Improving a minibinder against a shikimate kinase

The target, a Planctomycetota shikimate kinase: MPTLPLRRHIILMGLRASGKSTLGAETALLLGVPFVDLDDRTRAILGDPTVAKAFERVGEPGFRAAESTALAEALAQPPQVIALGGGTPTAPRAADALAAARRESRALLVFLDLPLELLAERLAAHQGDRPSLTGRGVVEEIEDVARMRRPLYAALAELRFFEPLRATALVSIITSQVGSDSSSTRG

The starting binder, 63 residues long: EIEIISDEELRKIMKKHPEYFKKRYKVLKGNGKITEDQFFKLFKKLLNDHGPEAILTLIALLA

Predicted structure:
Amino acid sequence: MPTLPLRRHIILMGLRASGKSTLGAETALLLGVPFVDLDDRTRAILGDPTVAKAFERVGEPGFRAAESTALAEALAQPPQVIALGGGTPTAPRAADALAAARRESRALLVFLDLPLELLAERLAAHQGDRPSLTGRGVVEEIEDVARMRRPLYAALAELRFFEPLRATALVSIITSQVGSDSSSTRG
Amino acid sequence: EIEIISDEELRKIMKKHPEYFKKRYKVLKGNGKITEDQFFKLFKKLLNDHGPEAILTLIALLA
């Protein structure tokens, strides 16, 4: 069966530790398209080695402006896989661009909506000594961010997953949706 | 981990679907980020992490 070209950007959204970058990179590899980590592109535009240093230098408004530029540049390319930064949908320009891309069938927006306990576990495992706070404190910090951001992700998303998603499953969903707008996971 | 593809098996699959792998390598190589050896290891890890049979079935569909 001949391969169909990717018709829409695949956009992955989710909180920190949701696995957006790993899933995105693996999905892009399987599909044969570029992978863009939006935080990396934003840092490249700003010339900073980390997101934290970028925030210190230009503030959140400066970071969100550069992020909107990075998003616009990524969306102007042929279809590819894009992992958003955790805060990308909080900026109105970025949110509007994502909504327009979805409405115009230029992007498939996927929300990796993992349980907070799993995210806290992953953050503790990746941060080494960062879990010096109580387990309750880590969960509370993530819960505050989730309360603010989950509604924004949900409003944009076409697909929403509540458990870890494998790249093989995502590719299968993408290739089965050629020519139709399926949302079985929206229920 | 139990389902691990050997180097020889992966090379056979790459020969069976040369345009599939050439396209993926070209995409990654385009930024000067990866050697042929690194690409081979990356794809081997992908197959082993997800189960070689599942990935191989998908490659056959996409090729």

The site centers on helical target residues Glu26, Leu29, Leu30, Leu31, Thr168 and Val171, bordered by loop residues Gly32 to Pro34 and Arg166, and by Phe35 on a strand. All structures and binding effects here are computed, not measured in a laboratory. Each step makes substitutions in the best binder so far, called the template, and is compared with it.

Step 1. Binder Tyr20, in helix 2, hydrogen-bonds to the backbone of target Leu30, while Leu62, in helix 4, grazes target Leu30 and Val171. Is Y20N with L62R an upgrade or a downgrade?

Prediction: A large downgrade, with no reliable pose. Asparagine may be too short to reach the backbone, and arginine brings charge to a greasy patch.

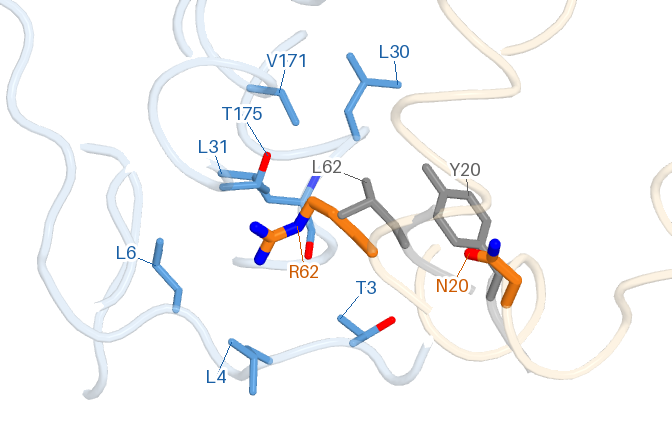
Y20N and L62R laid onto the earlier pose near target Leu30, Leu31 and Val171, with old side chains gray, new ones orange and target residues blue. In every panel, a dashed line is a polar contact in that particular model; the text counts only contacts that most of the models share.

Step 2. Binder Leu28, Phe43 and Leu46 pack against target Leu29, and Leu58 against target Thr168 and Val171. Do L28F, F43W, L46S and L58K raise, lower or preserve binding?

Prediction: They lower it sharply, and no convincing complex forms. Serine and lysine probably spoil nonpolar packing, while the larger rings may crowd it.

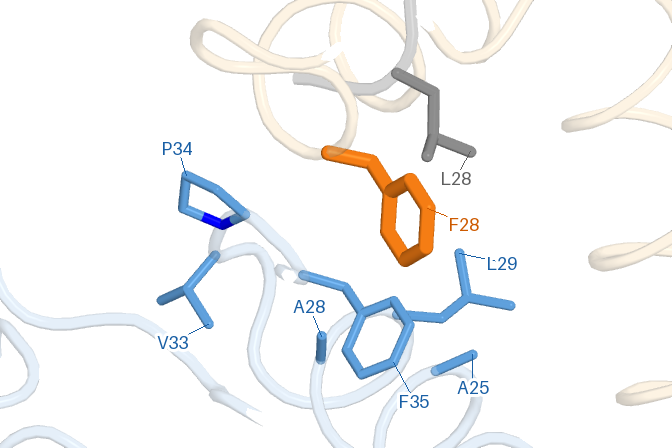
L28F near target Ala28, Leu29 and Val33.

Step 3. Binder Ile2 has no steady contact, Lys23 rests on target Gly32, His50 hydrogen-bonds to target Glu26 and Arg166, and Ile55 packs on target Leu30 and Thr168. What happens to binding with I2N, K23R, H50N and I55V?

Prediction: Binding increases, and this becomes the template. Asn50 hydrogen-bonds to target Glu26, to Arg166 through its own backbone, and to the backbone of Ala167 and Thr168. Binder Lys45 gains a salt bridge with target Glu26, and Ala54 packs on target Thr168. The other new residues touch little, so the compact amide is a plausible cause, though it is not tested alone.

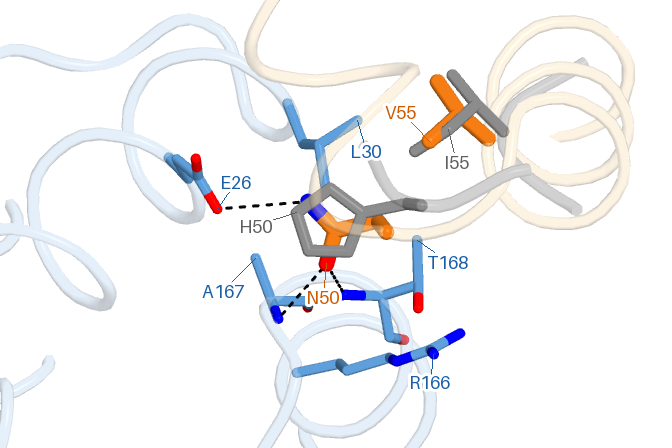
H50N and I55V near target Glu26, Arg166, Ala167 and Thr168.

Step 4. Binder Leu42 packs on target Leu29, Val55 brushes target Leu30, Leu58 meets target Val171, and Leu62 meets target Thr3. Are L42F, V55E, L58M and L62I cause for concern?

Prediction: Yes, binding should worsen greatly, and the pose becomes uncertain. A charged Glu55 beside target Leu30 is one suspect.

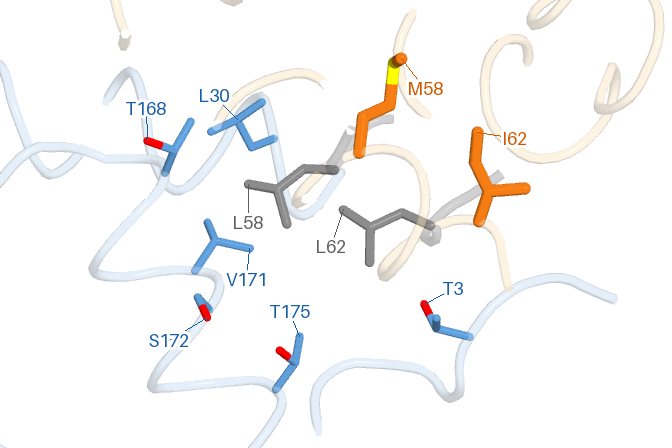
L62I and L58M near target Thr3, Thr168 and Val171.

Step 5. In helix 3, binder Leu46 covers target Glu26, Leu29 and Leu30, and Asp49 lies against the like-charged target Glu26. Is L46R with D49N an upgrade or a downgrade?

Prediction: A large downgrade. The binder moves to another surface, where Arg46 forms salt bridges with target Glu140, Glu141 and Asp144. The original leucine patch apparently accommodates a charge poorly.

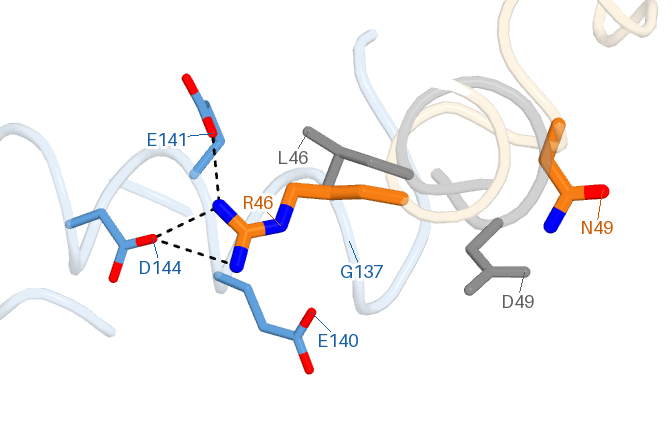
L46R and D49N, with the old binder laid onto the new pose, near target Glu140, Glu141 and Asp144.

Step 6. Binder Leu28 touches target Leu29, and Asn50 links target Glu26 with the Arg166 to Thr168 stretch. Do L28F and N50M raise, lower or preserve binding?

Prediction: They lower it steeply, leaving no dependable pose. Methionine cannot reproduce the amide's hydrogen bonds, although Phe28 may share the blame.

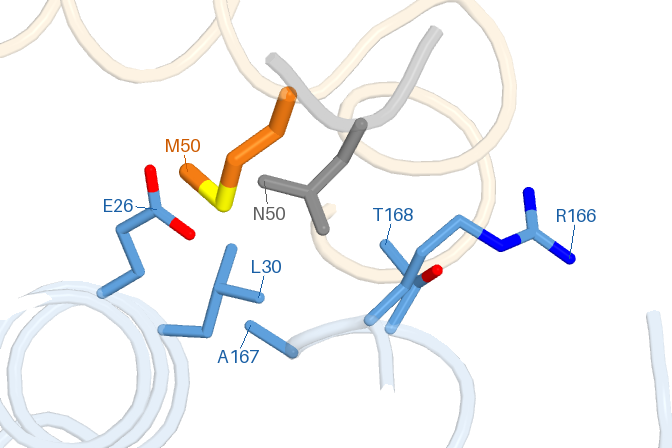
N50M near target Glu26, Arg166 and Thr168.

Step 7. Binder Asn31 only skims target Pro34 and Phe35, while Leu58 packs on target Thr168 and Val171. What happens to binding with N31Q and L58I?

Prediction: Binding increases, and both substitutions enter the template. Gln31 packs on target Pro34 and hydrogen-bonds to the Phe35 backbone, probably thanks to its extra carbon. Ile58, branched nearer its backbone, adds target Leu30 to its contacts. Either or both could supply the gain.

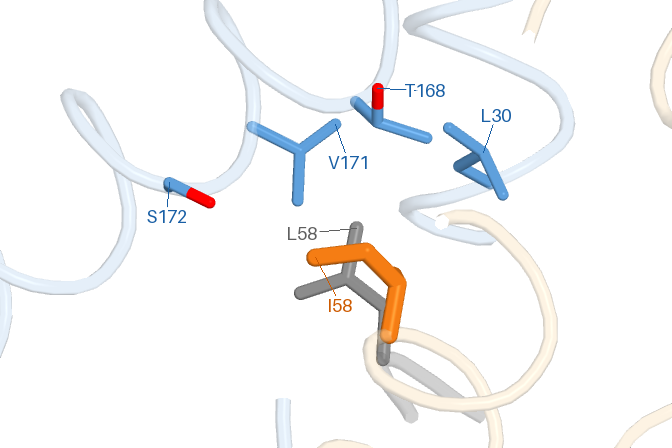
L58I near target Leu30, Thr168 and Val171.

Step 8. Binder Phe39 grazes target Leu29 and Phe43 packs on it, Asp49 adjoins target Glu26, and Leu61 skims target Thr175. Are F39D, F43M, D49E and L61F a worry for binding?

Prediction: Yes, it should be much weaker. Phe61 packs on target Thr175, but Met43 loses target Leu29 and Glu49 keeps the charge conflict. Binder Lys45 loses its salt bridge, and Arg24 its bonds to the backbone of target Leu30 and Leu31. Removing both aromatic rings may unsettle the helices.

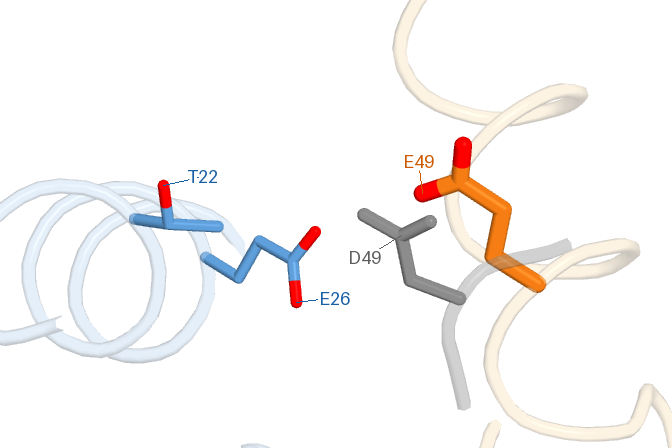
D49E near target Thr22 and Glu26.

Step 9. Binder Val27 and Gln31 sit on target Pro34, with Asp49 by target Glu26 and Leu61 by target Thr175. Do V27R, Q31M, D49A and L61F make an upgrade or a downgrade?

Prediction: A large downgrade. Arg27 trades packing for a hydrogen bond to the target Gly32 backbone, and Met31 cannot bond to target Phe35. Binder Arg24 loses target Leu29, and the Lys45 salt bridge disappears. These losses seem to outweigh any relief from removing Asp49's charge.

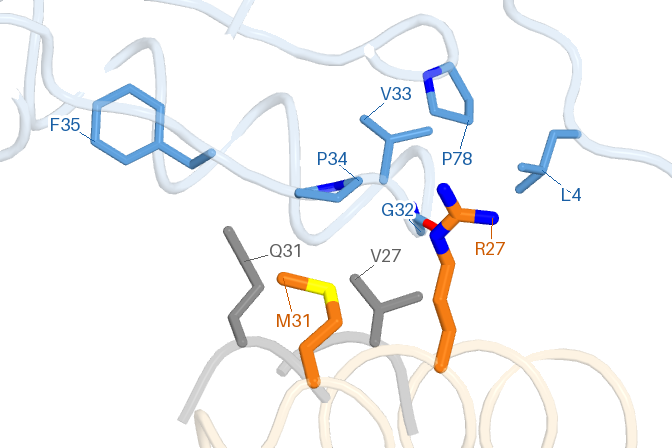
V27R and Q31M near target Gly32, Pro34 and Phe35.

Step 10. Binder Tyr20 bonds to the target Leu30 backbone, Gly51 and Leu61 lightly touch target Arg166 and Thr175 respectively, and Leu62 packs on target Leu31. Do Y20H, G51N, L61M and L62K raise, lower or preserve binding?

Prediction: They lower it greatly. His20 and Asn51 make no steady contact, and Lys62 merely grazes target Leu31. As in step 1, a shorter residue at 20 and a charge at 62 are likely liabilities.

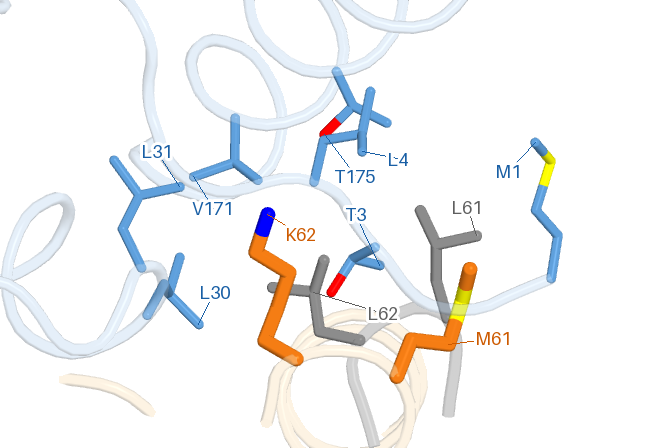
L62K and L61M near target Thr3, Leu31 and Thr175.

Step 11. Binder Leu28 brushes target Leu29, Gln31 holds target Pro34 and Phe35, Leu46 spans target Glu26, Leu29 and Leu30, and Leu61 skims target Thr175. What happens to binding with L28M, Q31K, L46I and L61F?

Prediction: Binding decreases sharply. Met28 and Phe61 gain packing, but Lys31 loses target Pro34, Ile46 loses target Leu30, and the Lys45 salt bridge goes. Shape may matter at 46 as well as greasiness.

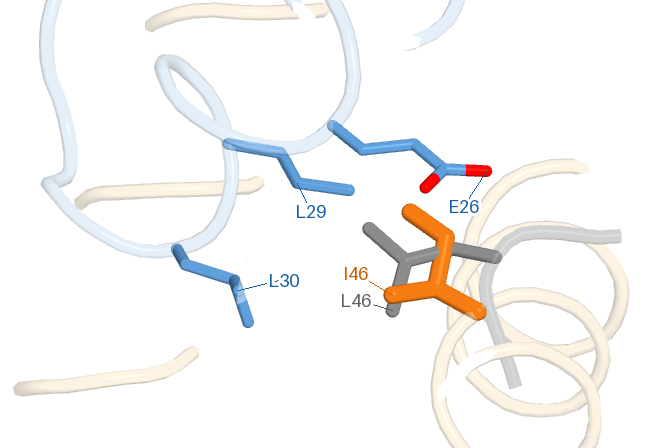
L46I near target Glu26, Leu29 and Leu30.

Step 12. Binder Gln31, Leu46 and Leu61 keep those template contacts, and Ile58 packs on target Leu30, Thr168 and Val171. Should Q31N, L46M, I58L and L61M raise concern?

Prediction: Yes, binding should worsen, though less drastically. Met46 retains leucine's partners, but the reversions give up the bond to target Phe35 and position 58's contact with target Leu30. The Lys45 salt bridge also goes. Undoing step 7 plausibly explains part of the decline.

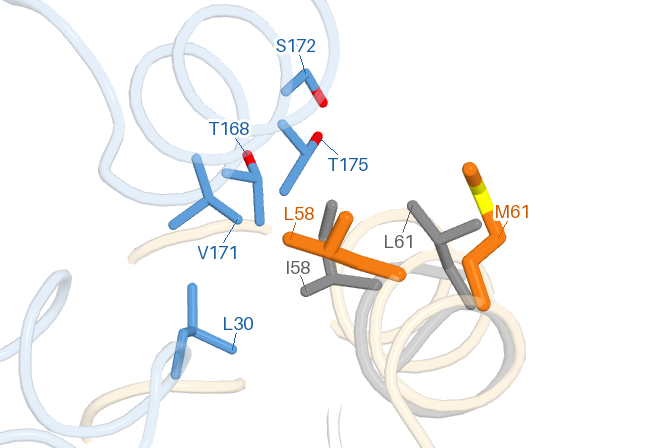
I58L and L61M near target Leu30, Val171 and Thr175.

Step 13. Binder Arg24 hydrogen-bonds to the backbone of target Leu29, Leu30 and Leu31, and Asn50 bonds to target Glu26 and Arg166 through Thr168. Is R24F with N50S an upgrade or a downgrade?

Prediction: A large downgrade. Phe24 only packs on target Leu29, and Ser50 only on target Thr168. Arginine suits the exposed carbonyls at a helix end, which a phenyl ring cannot hydrogen-bond to, and serine is probably too short to replace the amide.

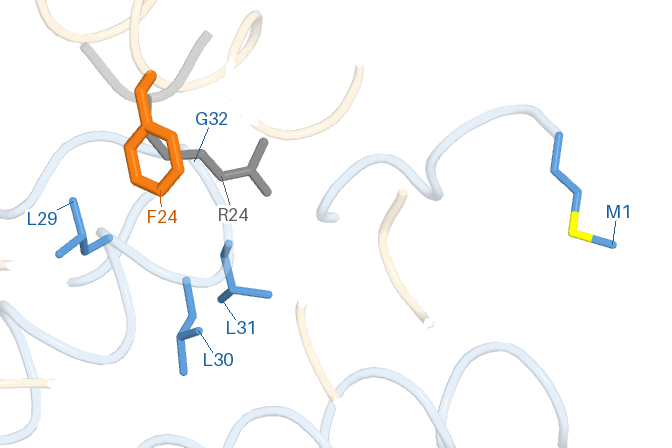
R24F near target Leu29, Leu30, Leu31 and Gly32.

Step 14. Binder Phe39 and Leu46 touch target Leu29, Lys45 pairs with target Glu26, and Leu61 skims target Thr175. Do F39M, K45R, L46E and L61E raise, lower or preserve binding?

Prediction: They lower it severely, with no trustworthy pose. Glu46 would put an acid against target leucines and Glu26, a likely mismatch.

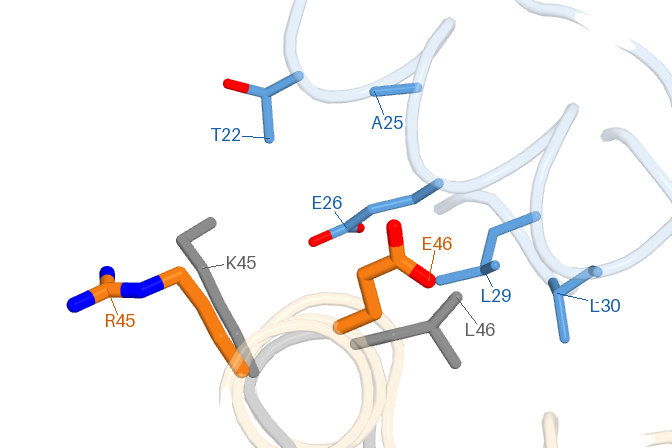
L46E and K45R laid onto the earlier pose near target Glu26, Leu29 and Leu30.

Step 15. Binder Tyr20, Gln31 and Asn50 all hydrogen-bond to target backbone, and Val27 packs on target Val33 and Pro34. What happens to binding with Y20M, V27Y, Q31L and N50W?

Prediction: Binding decreases greatly, and no placement is convincing. Lost hydrogen bonds and added bulk could both contribute.

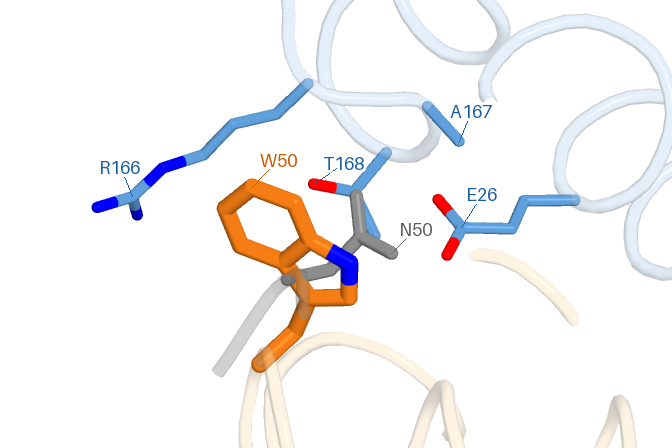
N50W near target Glu26, Arg166 and Thr168.

Step 16. Binder Arg24 caps the target helix ending at Leu31, Lys45 pairs with target Glu26, Ala54 rests on target Thr168, and Leu62 on target Leu31. Are R24L, K45L, A54R and L62A cause for concern?

Prediction: Yes, binding should be far weaker, without a reliable pose. Leucines can supply neither the cap nor the salt bridge, and Arg54 may not fit.

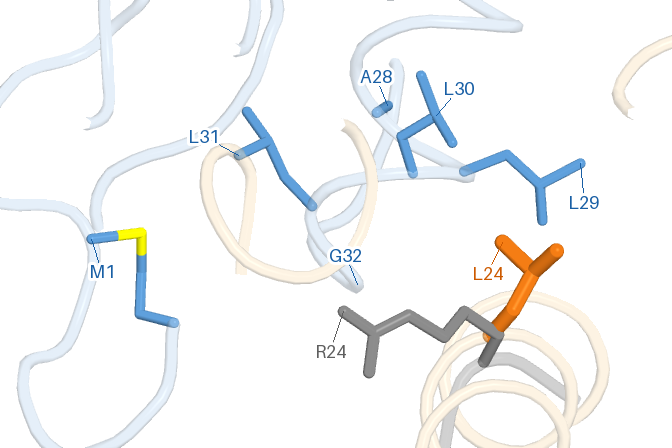
R24L laid onto the earlier pose near target Leu29, Leu30 and Leu31.

Step 17. Binder Tyr20 bonds to the target Leu30 backbone, Val27 covers target Val33 and Pro34, Val55 grazes target Leu30, and Leu61 skims target Thr175. Do Y20A, V27I, V55S and L61M make an upgrade or a downgrade?

Prediction: A large downgrade, with a shifted pose. Ile27 adds target Gly32 and Met61 reaches target Val171, but Ala20 and Ser55 lose touch, and binder Ile58 slips off target Val171. The smaller side chains may leave the binder poorly braced.

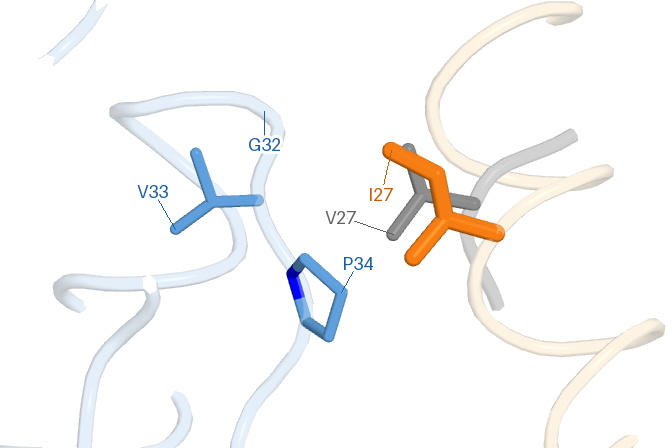
V27I near target Gly32, Val33 and Pro34.

The best design is the template from step 7, carrying I2N, K23R, N31Q, H50N, I55V and L58I. It is predicted to bind far better than the starting binder, through a confidently modelled interface in which Asn2 also hydrogen-bonds to target Arg166.

Its sequence: ENEIISDEELRKIMKKHPEYFKRRYKVLKGQGKITEDQFFKLFKKLLNDNGPEAVLTIIALLA

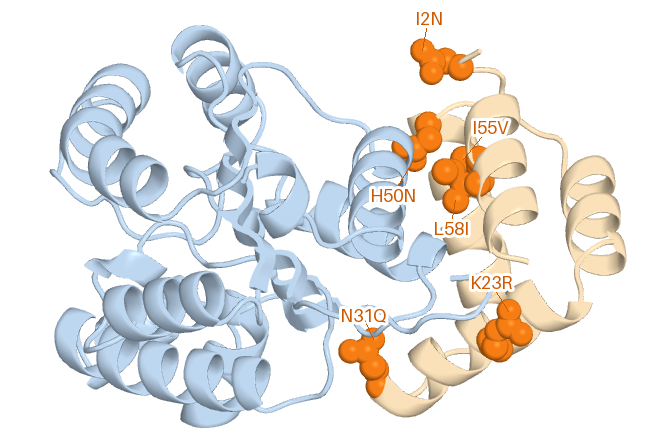
The final complex, with the target pale blue, the binder pale orange and side chains that differ from the start as orange spheres.

The predictions favor a nonpolar center edged by hydrogen bonds, although grouped substitutions leave each position's share uncertain. Binder Phe43, Leu46, Ile58 and Leu62 cover target Leu29 to Leu31 and Val171, with small nonpolar Val27 on target Pro34 and Ala54 on target Thr168. Around them, binder Tyr20, Arg24, Gln31 and Asn50 need the reach and polar groups to bond to target backbone, and Lys45 supplies a positive partner for target Glu26. The predictions argue against charges at binder positions 46, 55, 58 and 62, shorter residues at 20, and trading the hydrogen bonds at 24, 31 or 50 for nonpolar bulk.